# A Walk Along a Helical Face: Substitutions in a Nanobody Against a DNA-Binding Protein

The surface covered here lies mostly on helices, with a short loop between them. It offers a mixed landscape: a greasy patch with an aromatic residue, neighboring lysine and aspartate side chains, and a stretch where small alanines alternate with polar residues. The target is a DNA-binding protein from Enterobacterales, and the binder is a nanobody, a single antibody domain that makes contact through three loops, CDR1, CDR2 and CDR3. Structures and outcomes alike are computed from modeled complexes, not measured.

Target sequence: MAQGSTRSKVELFRKVFITHARQAGGSFVTVADRARIARHFLDYLKDNGIKLRQMDSLKVKYIEHYIAERKANNISHRTLQNEMSMLRAILAQAGKHKLADPDNARLSNRALGIADTSR

Starting nanobody sequence: QVQLVESVGGLVQPGDSLRLSCAASGPSVDINSMAWFRQVPGKEREFVSHINVFGVANYADSVEGRFTISRDSAKRTVYLQMNTLAPEDTAAYYCAAGTRSTRVYWRPGVWDSWGQGTLVTVSS

A model of the two together, with the target as the first chain:
């Protein structure tokens, strides 16, 4: 029962996180894009063995390393800025306002190294 | 490219323990994950253990419970604690590093950088 219970809570968290992505407002296209980005981020965590069961378990370092890997895969700063804007909307919808703050000390575009001023 | 340097291996008796280390040097690089492989002459490189940027570890079935992979706080050095060594653990051990995550960490081809290898001999 414990393993089934743990797997069930991880699946519930996934559904809750995607629900926040859908409920954070905007056009149908924006909502669809945000849900896609939410799934991509959750898949990244799953592929790295991170099993989230509640919003309070979401750590700054998960987002930091997600963005660092996408940078290493040559995703443009403009694209990453847009993705962070959508992740911040999810976090805000989930009540995680400090993490959602665009001026967060560790998750700002500048701190993540995606503030493109070279072009 | 990071440069990977393994510690000196050794000659040990069955049942002994040995700890290997592998240090990354060179320009600043985002090392995501590190791994250990081993190779017996005439065979392909075999996956031993992997640890990712979050500290999540995976092991080959043949070493699980006996070997422990770990990583220092700077995440530039990986260790392999090898306990209860047996003659079948005799091999050249290689450190590997990659800049991104992979689901197929057991495949040698997904790793960007390799050490030169260090010999571990467990006498029979």
């Amino acid at each position: 029962m414990a393993q089934g219970s743990t797997r069930s809570k991880v699946e519930l968290f996934r559904k809750v996180f995607i629900t926040h992505a859908r409920q954070a407002g905007g056009s149908f296209v924006t909502v669809a894009d945000r849900a896609r980005i939410a799934r991509h981020f959750l898949d990244y965590l799953k592929d790295n063995g991170i099993k989230l069961r509640q919003m309070d378990s979401l750590k700054v370092k998960y987002i930091e390393h997600y963005i660092a890997e996408r940078k290493a895969n040559n995703i443009s700063h403009r694209t990453l800025q847009n993705e962070m804007s959508m992740l911040r909307a999810i976090l805000a919808q989930a009540g995680k306002h400090k993490l959602a703050d665009p001026d967060n000390a560790r998750l700002s575009n500048r701190a993540l190294g995606i503030a493109d001023t070279s072009r | 490219q990071v440069q990977l340097v393994e510690s000196v291996g050794g000659l040990v008796q069955p049942g002994d323990s040995l700890r290997l280390s592998c240090a990354a040097s060179g320009p600043s690089v985002d090392i995501n994950s590190m791994a250990w492989f081993r190779q017996v002459p005439g065979k392909e490189r075999e996956f031993v253990s992997h640890i990712n940027v979050f500290g999540v570890a995976n092991y080959a079935d043949s070493v699980e419970g006996r070997f422990t992979i770990s990583r220092d706080s700077a995440k530039r050095t990986v260790y392999l604690q090898m306990n209860t060594l047996a003659p079948e653990d005799t091999a050249a051990y290689y450190c590997a590093a990659g800049t991104r995550s992979t689901r197929v960490y057991w495949r040698p081809g997904v790793w960007d950088s390799w050490g030169q290898g260090t010999l571990v001999t467990v006498s029979s």

Residues are numbered sequentially along each chain as shown. On the target, the covered helices contribute Tyr44, Lys46, Asp47, Asn48, Lys61, Tyr62, His65, Ala68, Glu69, Ala72 and Asn73, and the loop contributes Gly49 and Ile50.

In the starting model, binder Asn32 (CDR1) hydrogen-bonds to target Glu69. From CDR2, Asn52 hydrogen-bonds to the backbone of target Asn48, Val53 rests against His65, Phe54 sits among several target side chains, and Val56 meets Gly49. From CDR3, Arg100, Ser101 and Arg103 reach target Glu69, Asn73, Asn48 and Asp47. This design is the first baseline, and each candidate is compared with the baseline current at that point.

## 1. Phenylalanine 54 to glutamine

Binder Phe54, in CDR2, lay against target Tyr44, Asn48, Ile50, Tyr62 and His65. The substitution replaced its aromatic ring with a polar amide.

The candidate underperformed the baseline in silico by a wide margin, so the baseline stayed. The model gave no reliable placement for Gln54, so its contacts cannot be described. A likely reason is that a polar chain without a ring is a poor replacement in a largely aromatic and greasy pocket.

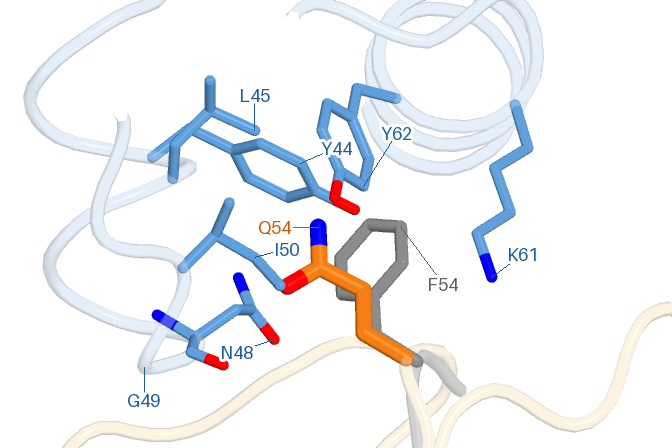
Phenylalanine 54 to glutamine, laid onto the earlier design's pose, with the old side chain in gray, the new one in orange, and target residues including Tyr44, Ile50 and Tyr62 in blue. Each close-up shows one of several predicted models, with close polar atoms joined by dashes; a bond that most other predictions lack is treated as absent in the text.

## 2. Serine 101 to aspartate, with arginine 103 to isoleucine

Both positions are in CDR3. Binder Ser101 hydrogen-bonded to target Asn48 and Glu69, with a further hydrogen bond from its own backbone to Glu69. Binder Arg103 formed a salt bridge with target Asp47.

In silico, this pair fell far short of the baseline, which was kept. No trustworthy pose emerged. Aspartate would bring negative charge toward Glu69, while isoleucine cannot form a salt bridge; either could have contributed, and the pair does not separate them.

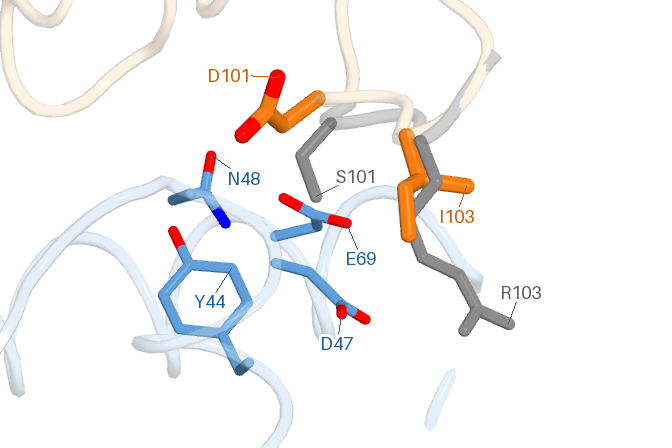
Serine 101 to aspartate and arginine 103 to isoleucine, laid onto the earlier design's pose, near target Tyr44, Asp47, Asn48 and Glu69.

## 3. Phenylalanine 54 to methionine, with serine 101 to asparagine

Binder Phe54 still filled the pocket around target Tyr44, Ile50 and Tyr62, and Ser101 still hydrogen-bonded to Asn48 and Glu69. Methionine is greasy but not aromatic; asparagine is polar but larger than serine.

The candidate was predicted to be much weaker than the baseline, which remained in place. Its interface could not be modeled with confidence. Loss of the ring, added size at position 101, or both may be to blame.

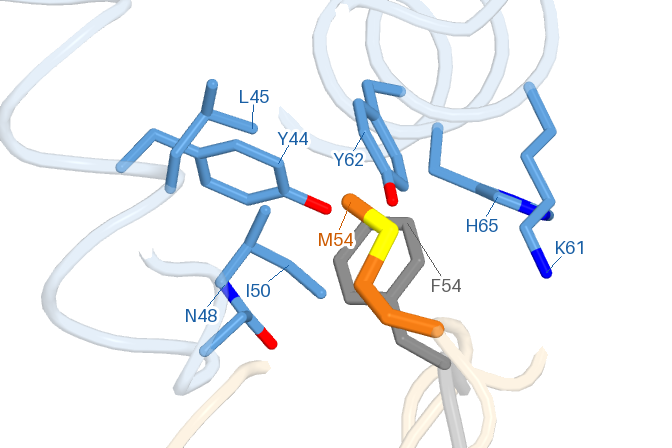
Phenylalanine 54 to methionine, shown with target residues including Tyr44, Ile50, Tyr62 and His65.

## 4. Arginine 103 to glutamate, with proline 108 to threonine

Binder Arg103 paired with target Asp47, which sits beside Lys46. Pro108, also in CDR3, had no lasting contact with the target. The first substitution reversed a charge; the second exchanged a rigid residue for a small polar one.

This candidate outperformed the baseline in silico and became the new baseline. In the model, Glu103 formed a salt bridge with target Lys46, although it also sat near the negative charge of Asp47. Thr108 made no lasting contact, and the unchanged Ser101 now also touched Tyr44. The new salt bridge may have helped, but it replaced an existing one, so the contacts do not fully explain the gain, nor do they assign it to one substitution.

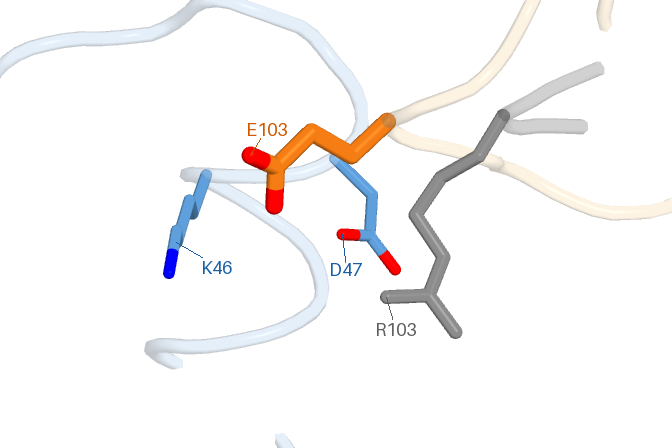
Arginine 103 to glutamate, beside target Lys46 and Asp47.

## 5. Threonine 102 to serine

Binder Thr102, in CDR3, only grazed target Asp47. Serine keeps the hydroxyl and removes a methyl group.

The candidate performed about on par with the baseline in silico, and the baseline was retained. Ser102 made the same slight contact. Elsewhere, binder Ile31 gained contact with target Ala68, while Asn32 lost its hydrogen bond to Glu69. The small chemical change at a lightly used position plausibly accounts for the small effect.

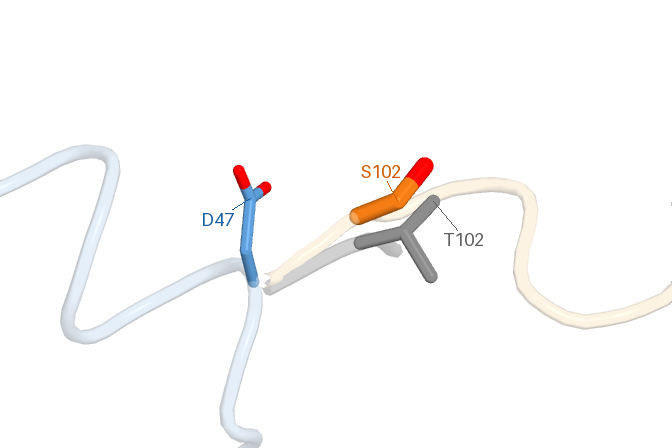
Threonine 102 to serine, near target Asp47.

## 6. Asparagine 52 to alanine

The side chain of binder Asn52, in CDR2, hydrogen-bonded to target Asn48, both to its backbone and to the residue's side chain. Alanine leaves only a methyl group.

The prediction put this candidate far below the baseline, which carried on unchanged. The new complex had no dependable pose. Alanine cannot make the side-chain hydrogen bonds that asparagine supplied, which is the likely reason.

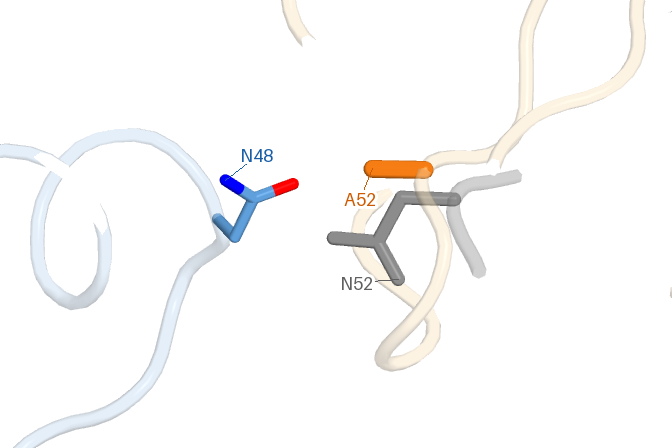
Asparagine 52 to alanine, facing target Asn48.

## 7. Phenylalanine 54 to glutamate, with serine 101 to valine

In the current baseline, binder Phe54 contacted target Lys61 as well as Tyr44, Asn48, Ile50, Tyr62 and His65. Ser101 touched Tyr44 and kept its hydrogen bonds to Asn48 and Glu69. One substitution introduced a charge, the other a greasy side chain.

The pair underperformed heavily in silico, leaving the baseline as it was. Neither new residue could be placed reliably. Glutamate lacks the ring that suited the pocket, and valine lacks serine's hydroxyl; their separate effects remain unknown.

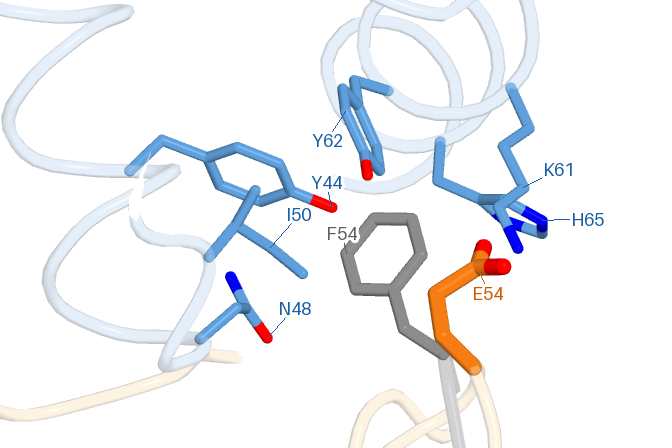
Phenylalanine 54 to glutamate, laid onto the earlier design's pose, among target residues including Tyr44, Lys61 and Tyr62.

## 8. Threonine 102 to arginine

Binder Thr102 still made only marginal contact with target Asp47. Arginine is much longer and carries a positive charge, opposite to that of the aspartate.

The candidate underperformed the baseline in silico, clearly though not drastically, and was not carried forward. Arg102 gained no more than the same marginal contact with Asp47. Binder Ile31 and Val56 picked up contacts with target Ala68 and Gly49, but Asn32 lost its hydrogen bond to Glu69 and Ser101 its contact with Tyr44. The bulk of arginine may have disturbed its neighbors without earning a salt bridge in return.

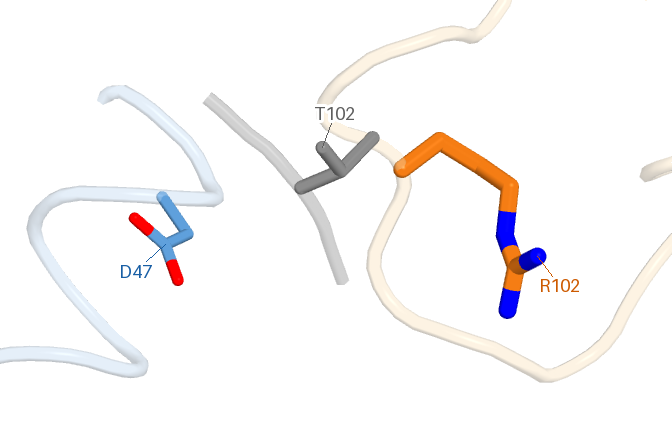
Threonine 102 to arginine, near target Asp47.

## 9. Aspartate 30 to proline, with serine 101 to isoleucine

Binder Asp30, in CDR1, brushed against target Ala68 and Ala72. Ser101 contacted Tyr44 and hydrogen-bonded to Asn48 and Glu69. Proline is rigid, and isoleucine is greasy and larger than serine.

In silico, the candidate trailed the baseline by a large margin, so the baseline held. The model did not settle on a credible pose. Isoleucine's inability to replace the serine side chain's hydrogen bonds is one plausible cause, but proline may also have contributed.

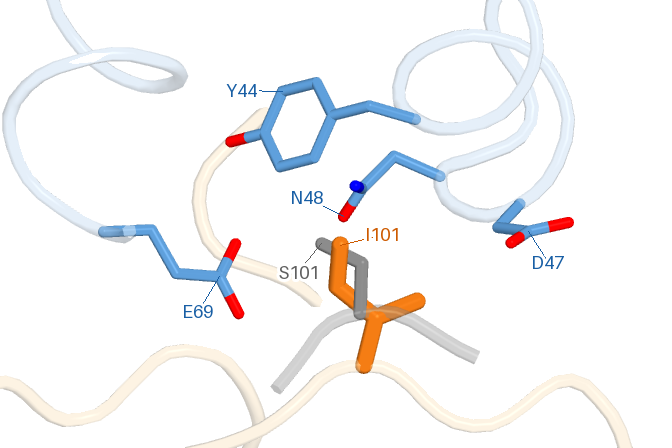
Serine 101 to isoleucine, with target Tyr44, Asp47, Asn48 and Glu69.

## 10. Phenylalanine 54 to threonine, with arginine 100 to histidine

Binder Phe54 occupied its pocket from Tyr44 to His65 on the target. Arg100, in CDR3, both hydrogen-bonded to and lay against target Asn73. Both replacements are smaller than the originals.

The predicted result was far worse than the baseline, which stayed. There was no solid pose from which to read contacts. Threonine is too small to fill the space of a phenyl ring, which may be part of the explanation; the contribution of histidine cannot be separated.

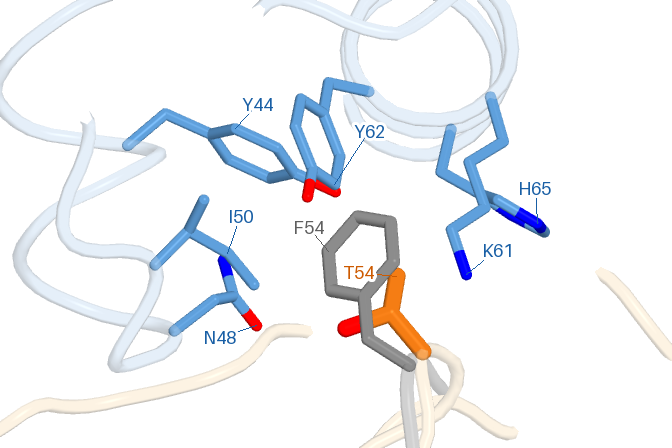
Phenylalanine 54 to threonine, laid onto the earlier design's pose, with target residues including Tyr44, Ile50 and His65.

## 11. Asparagine 52 to glycine, with glutamate 103 to methionine

Binder Asn52 hydrogen-bonded to target Asn48, and Glu103 held its salt bridge with Lys46 while lying near Asp47. Glycine has no side chain, and methionine has no charge.

This candidate underperformed by a wide margin in silico, and the baseline was kept. The modeled interface was too uncertain to interpret. Both substitutions remove a polar interaction, so either or both could be responsible.

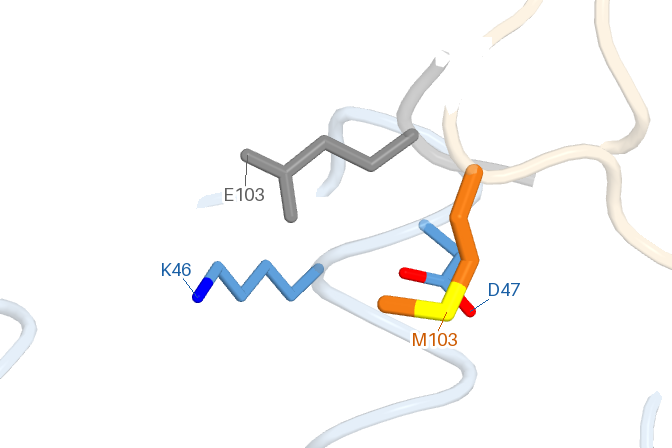
Glutamate 103 to methionine, laid onto the earlier design's pose, beside target Lys46 and Asp47.

## 12. Aspartate 30 to methionine, with serine 101 to tyrosine

Binder Asp30 made slight contact with target Ala68 and Ala72, while Ser101 met Tyr44, Asn48 and Glu69. Both replacements are considerably larger, and tyrosine retains a hydroxyl.

The candidate was predicted to fall well behind the baseline, which continued. Its contacts could not be assigned. Tyrosine may simply be too large for the space serine occupied, though methionine 30 is not ruled out as a cause.

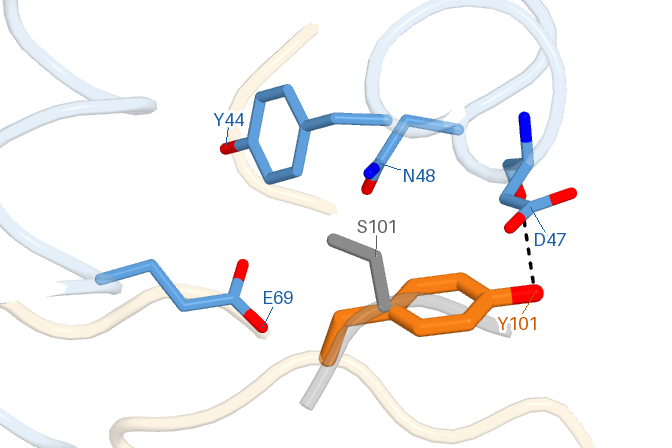
Serine 101 to tyrosine, with target Tyr44, Asp47, Asn48 and Glu69.

## 13. Phenylalanine 54 to tryptophan, with serine 101 to glycine

Binder Phe54 still sat in the pocket lined by target Tyr44, Ile50, Lys61, Tyr62 and His65, and Ser101 still hydrogen-bonded to Asn48 and Glu69. Tryptophan keeps aromatic character but is larger; glycine removes the serine side chain.

In silico, the pair did far worse than the baseline, so nothing changed. Again the pose was not reliable. Tryptophan's extra size, glycine's missing hydroxyl, or the combination could explain it.

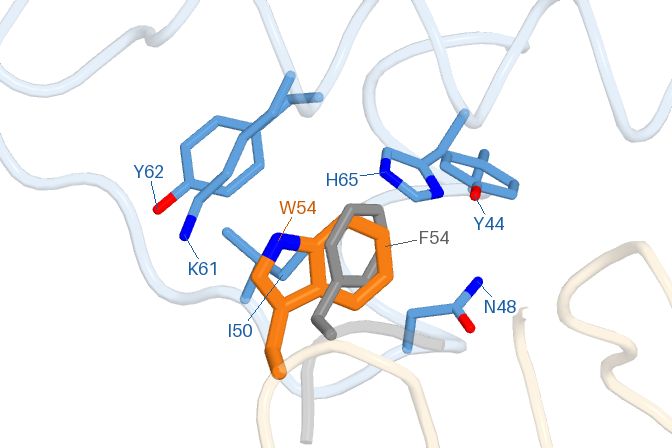
Phenylalanine 54 to tryptophan, among target residues including Tyr44, Ile50, Lys61 and Tyr62.

## 14. Arginine 100 to tyrosine

Binder Arg100 hydrogen-bonded to target Asn73 and lay against it. Tyrosine is polar at its tip but aromatic and uncharged.

The candidate underperformed severely in silico, and the baseline was retained. Tyr100 had no reliable modeled position. The loss of arginine's long, positively charged chain is a reasonable suspect.

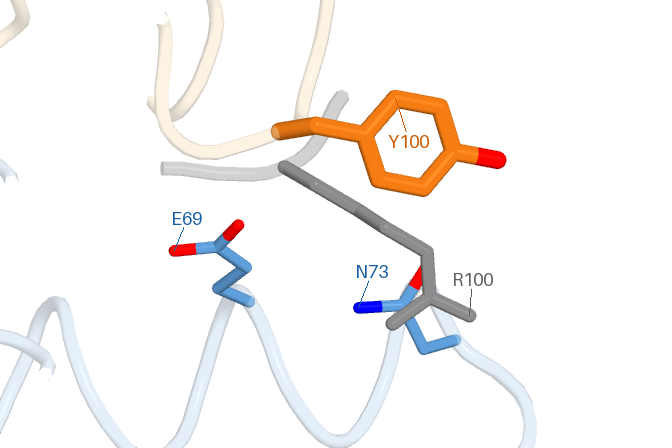
Arginine 100 to tyrosine, near target Glu69 and Asn73.

## 15. Valine 56 to isoleucine, with tryptophan 106 to tyrosine

Binder Val56, in CDR2, lightly touched target Asn48 and Ile50. Trp106, in CDR3, had no lasting contact with the target. Isoleucine adds one carbon to valine; tyrosine is a smaller, more polar aromatic residue than tryptophan.

This candidate outperformed the baseline in silico and replaced it. Ile56 made similarly light contacts, now including Gly49, and Tyr106 still made no lasting contact. So small a change in contacts does not explain the gain, and the two substitutions were not separated.

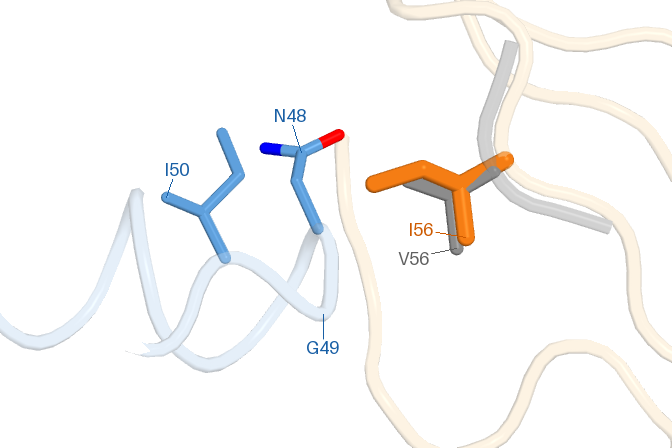
Valine 56 to isoleucine, near target Asn48, Gly49 and Ile50.

## 16. Aspartate 30 to asparagine, with arginine 100 to lysine

In the new baseline, binder Asp30 rested against target Ala72 and Arg100 against Asn73. Asparagine is close to aspartate in size but uncharged, and lysine keeps arginine's positive charge.

The two designs were predicted to be roughly equal, and the baseline stayed. Asn30 and Lys100 kept the same neighbors, while binder Asn32 gained a hydrogen bond to target Asn48. The conservative chemistry probably explains why so little changed.

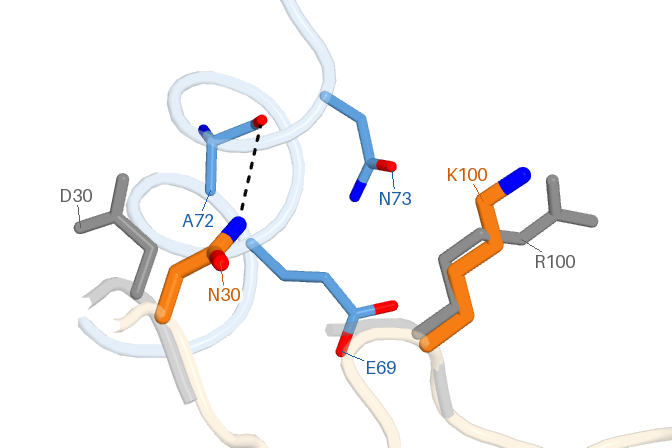
Aspartate 30 to asparagine and arginine 100 to lysine, with target Glu69, Ala72 and Asn73.

## 17. Aspartate 30 to tyrosine

Binder Asp30 still contacted only target Ala72. Tyrosine replaces a short, charged side chain with a large aromatic one that carries a hydroxyl.

The candidate outperformed the baseline in silico and became the new baseline. Tyr30 hydrogen-bonded to target His65 and spread over Ala68, Glu69 and Ala72, while binder Asn32 gained a hydrogen bond to Asn48. That second gain had also appeared in the previous candidate without a predicted improvement, so the broader contact of Tyr30 is the likelier reason.

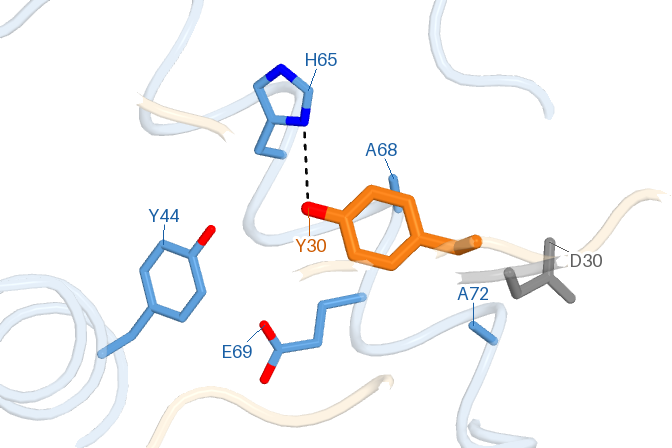
Aspartate 30 to tyrosine, with target Tyr44, His65, Ala68, Glu69 and Ala72.

## The final design

The last baseline is the best design overall, and it outperformed the starting nanobody in silico by a wide margin. It carries tyrosine 30, isoleucine 56, glutamate 103, tyrosine 106 and threonine 108.

Final nanobody sequence: QVQLVESVGGLVQPGDSLRLSCAASGPSVYINSMAWFRQVPGKEREFVSHINVFGIANYADSVEGRFTISRDSAKRTVYLQMNTLAPEDTAAYYCAAGTRSTEVYYRTGVWDSWGQGTLVTVSS

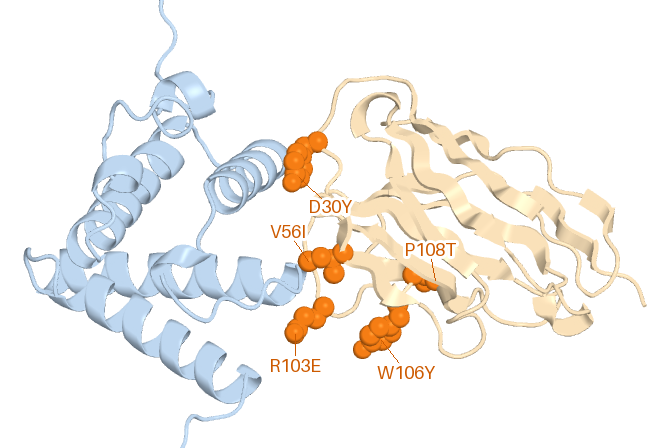
The whole final complex, with the target in pale blue, the binder in pale orange, and the side chains that differ from the start as orange spheres.

## What this target wants from a binder

The predictions favor phenylalanine at binder position 54, set in the pocket formed by target Tyr44, Asn48, Ile50, Lys61, Tyr62 and His65. Glutamine alone was predicted to be very damaging there. Methionine, glutamate, threonine and tryptophan also failed, but always alongside another substitution.

At position 52, they favor asparagine, whose side chain hydrogen-bonds to target Asn48; alanine alone cost a great deal. Serine looks best at position 101, near target Asn48 and Glu69. No replacement succeeded there, whether acidic, greasy, bulky or tiny, yet none was examined alone, so that lesson is provisional.

Position 100 seems to want a long, positively charged side chain near target Asn73: lysine was tolerated alongside asparagine 30, whereas tyrosine alone was not. Position 30 rewards a large aromatic residue that can reach His65 and cover Ala68, Glu69 and Ala72.

Glutamate at position 103 is favored near target Lys46, with some doubt. It arrived with threonine 108, and in the final model it still lies against Lys46 and Asp47, but without a clear salt bridge. At position 102, a small hydroxyl-bearing residue is the safer choice, since arginine was predicted to do worse. The benefit of isoleucine 56 with tyrosine 106 belongs, for now, to the pair.

Overall, the predictions advise against disturbing the aromatic pocket or the hydrogen bonds around Asn48, and favor adding contact along the edge where the target's alanines leave room.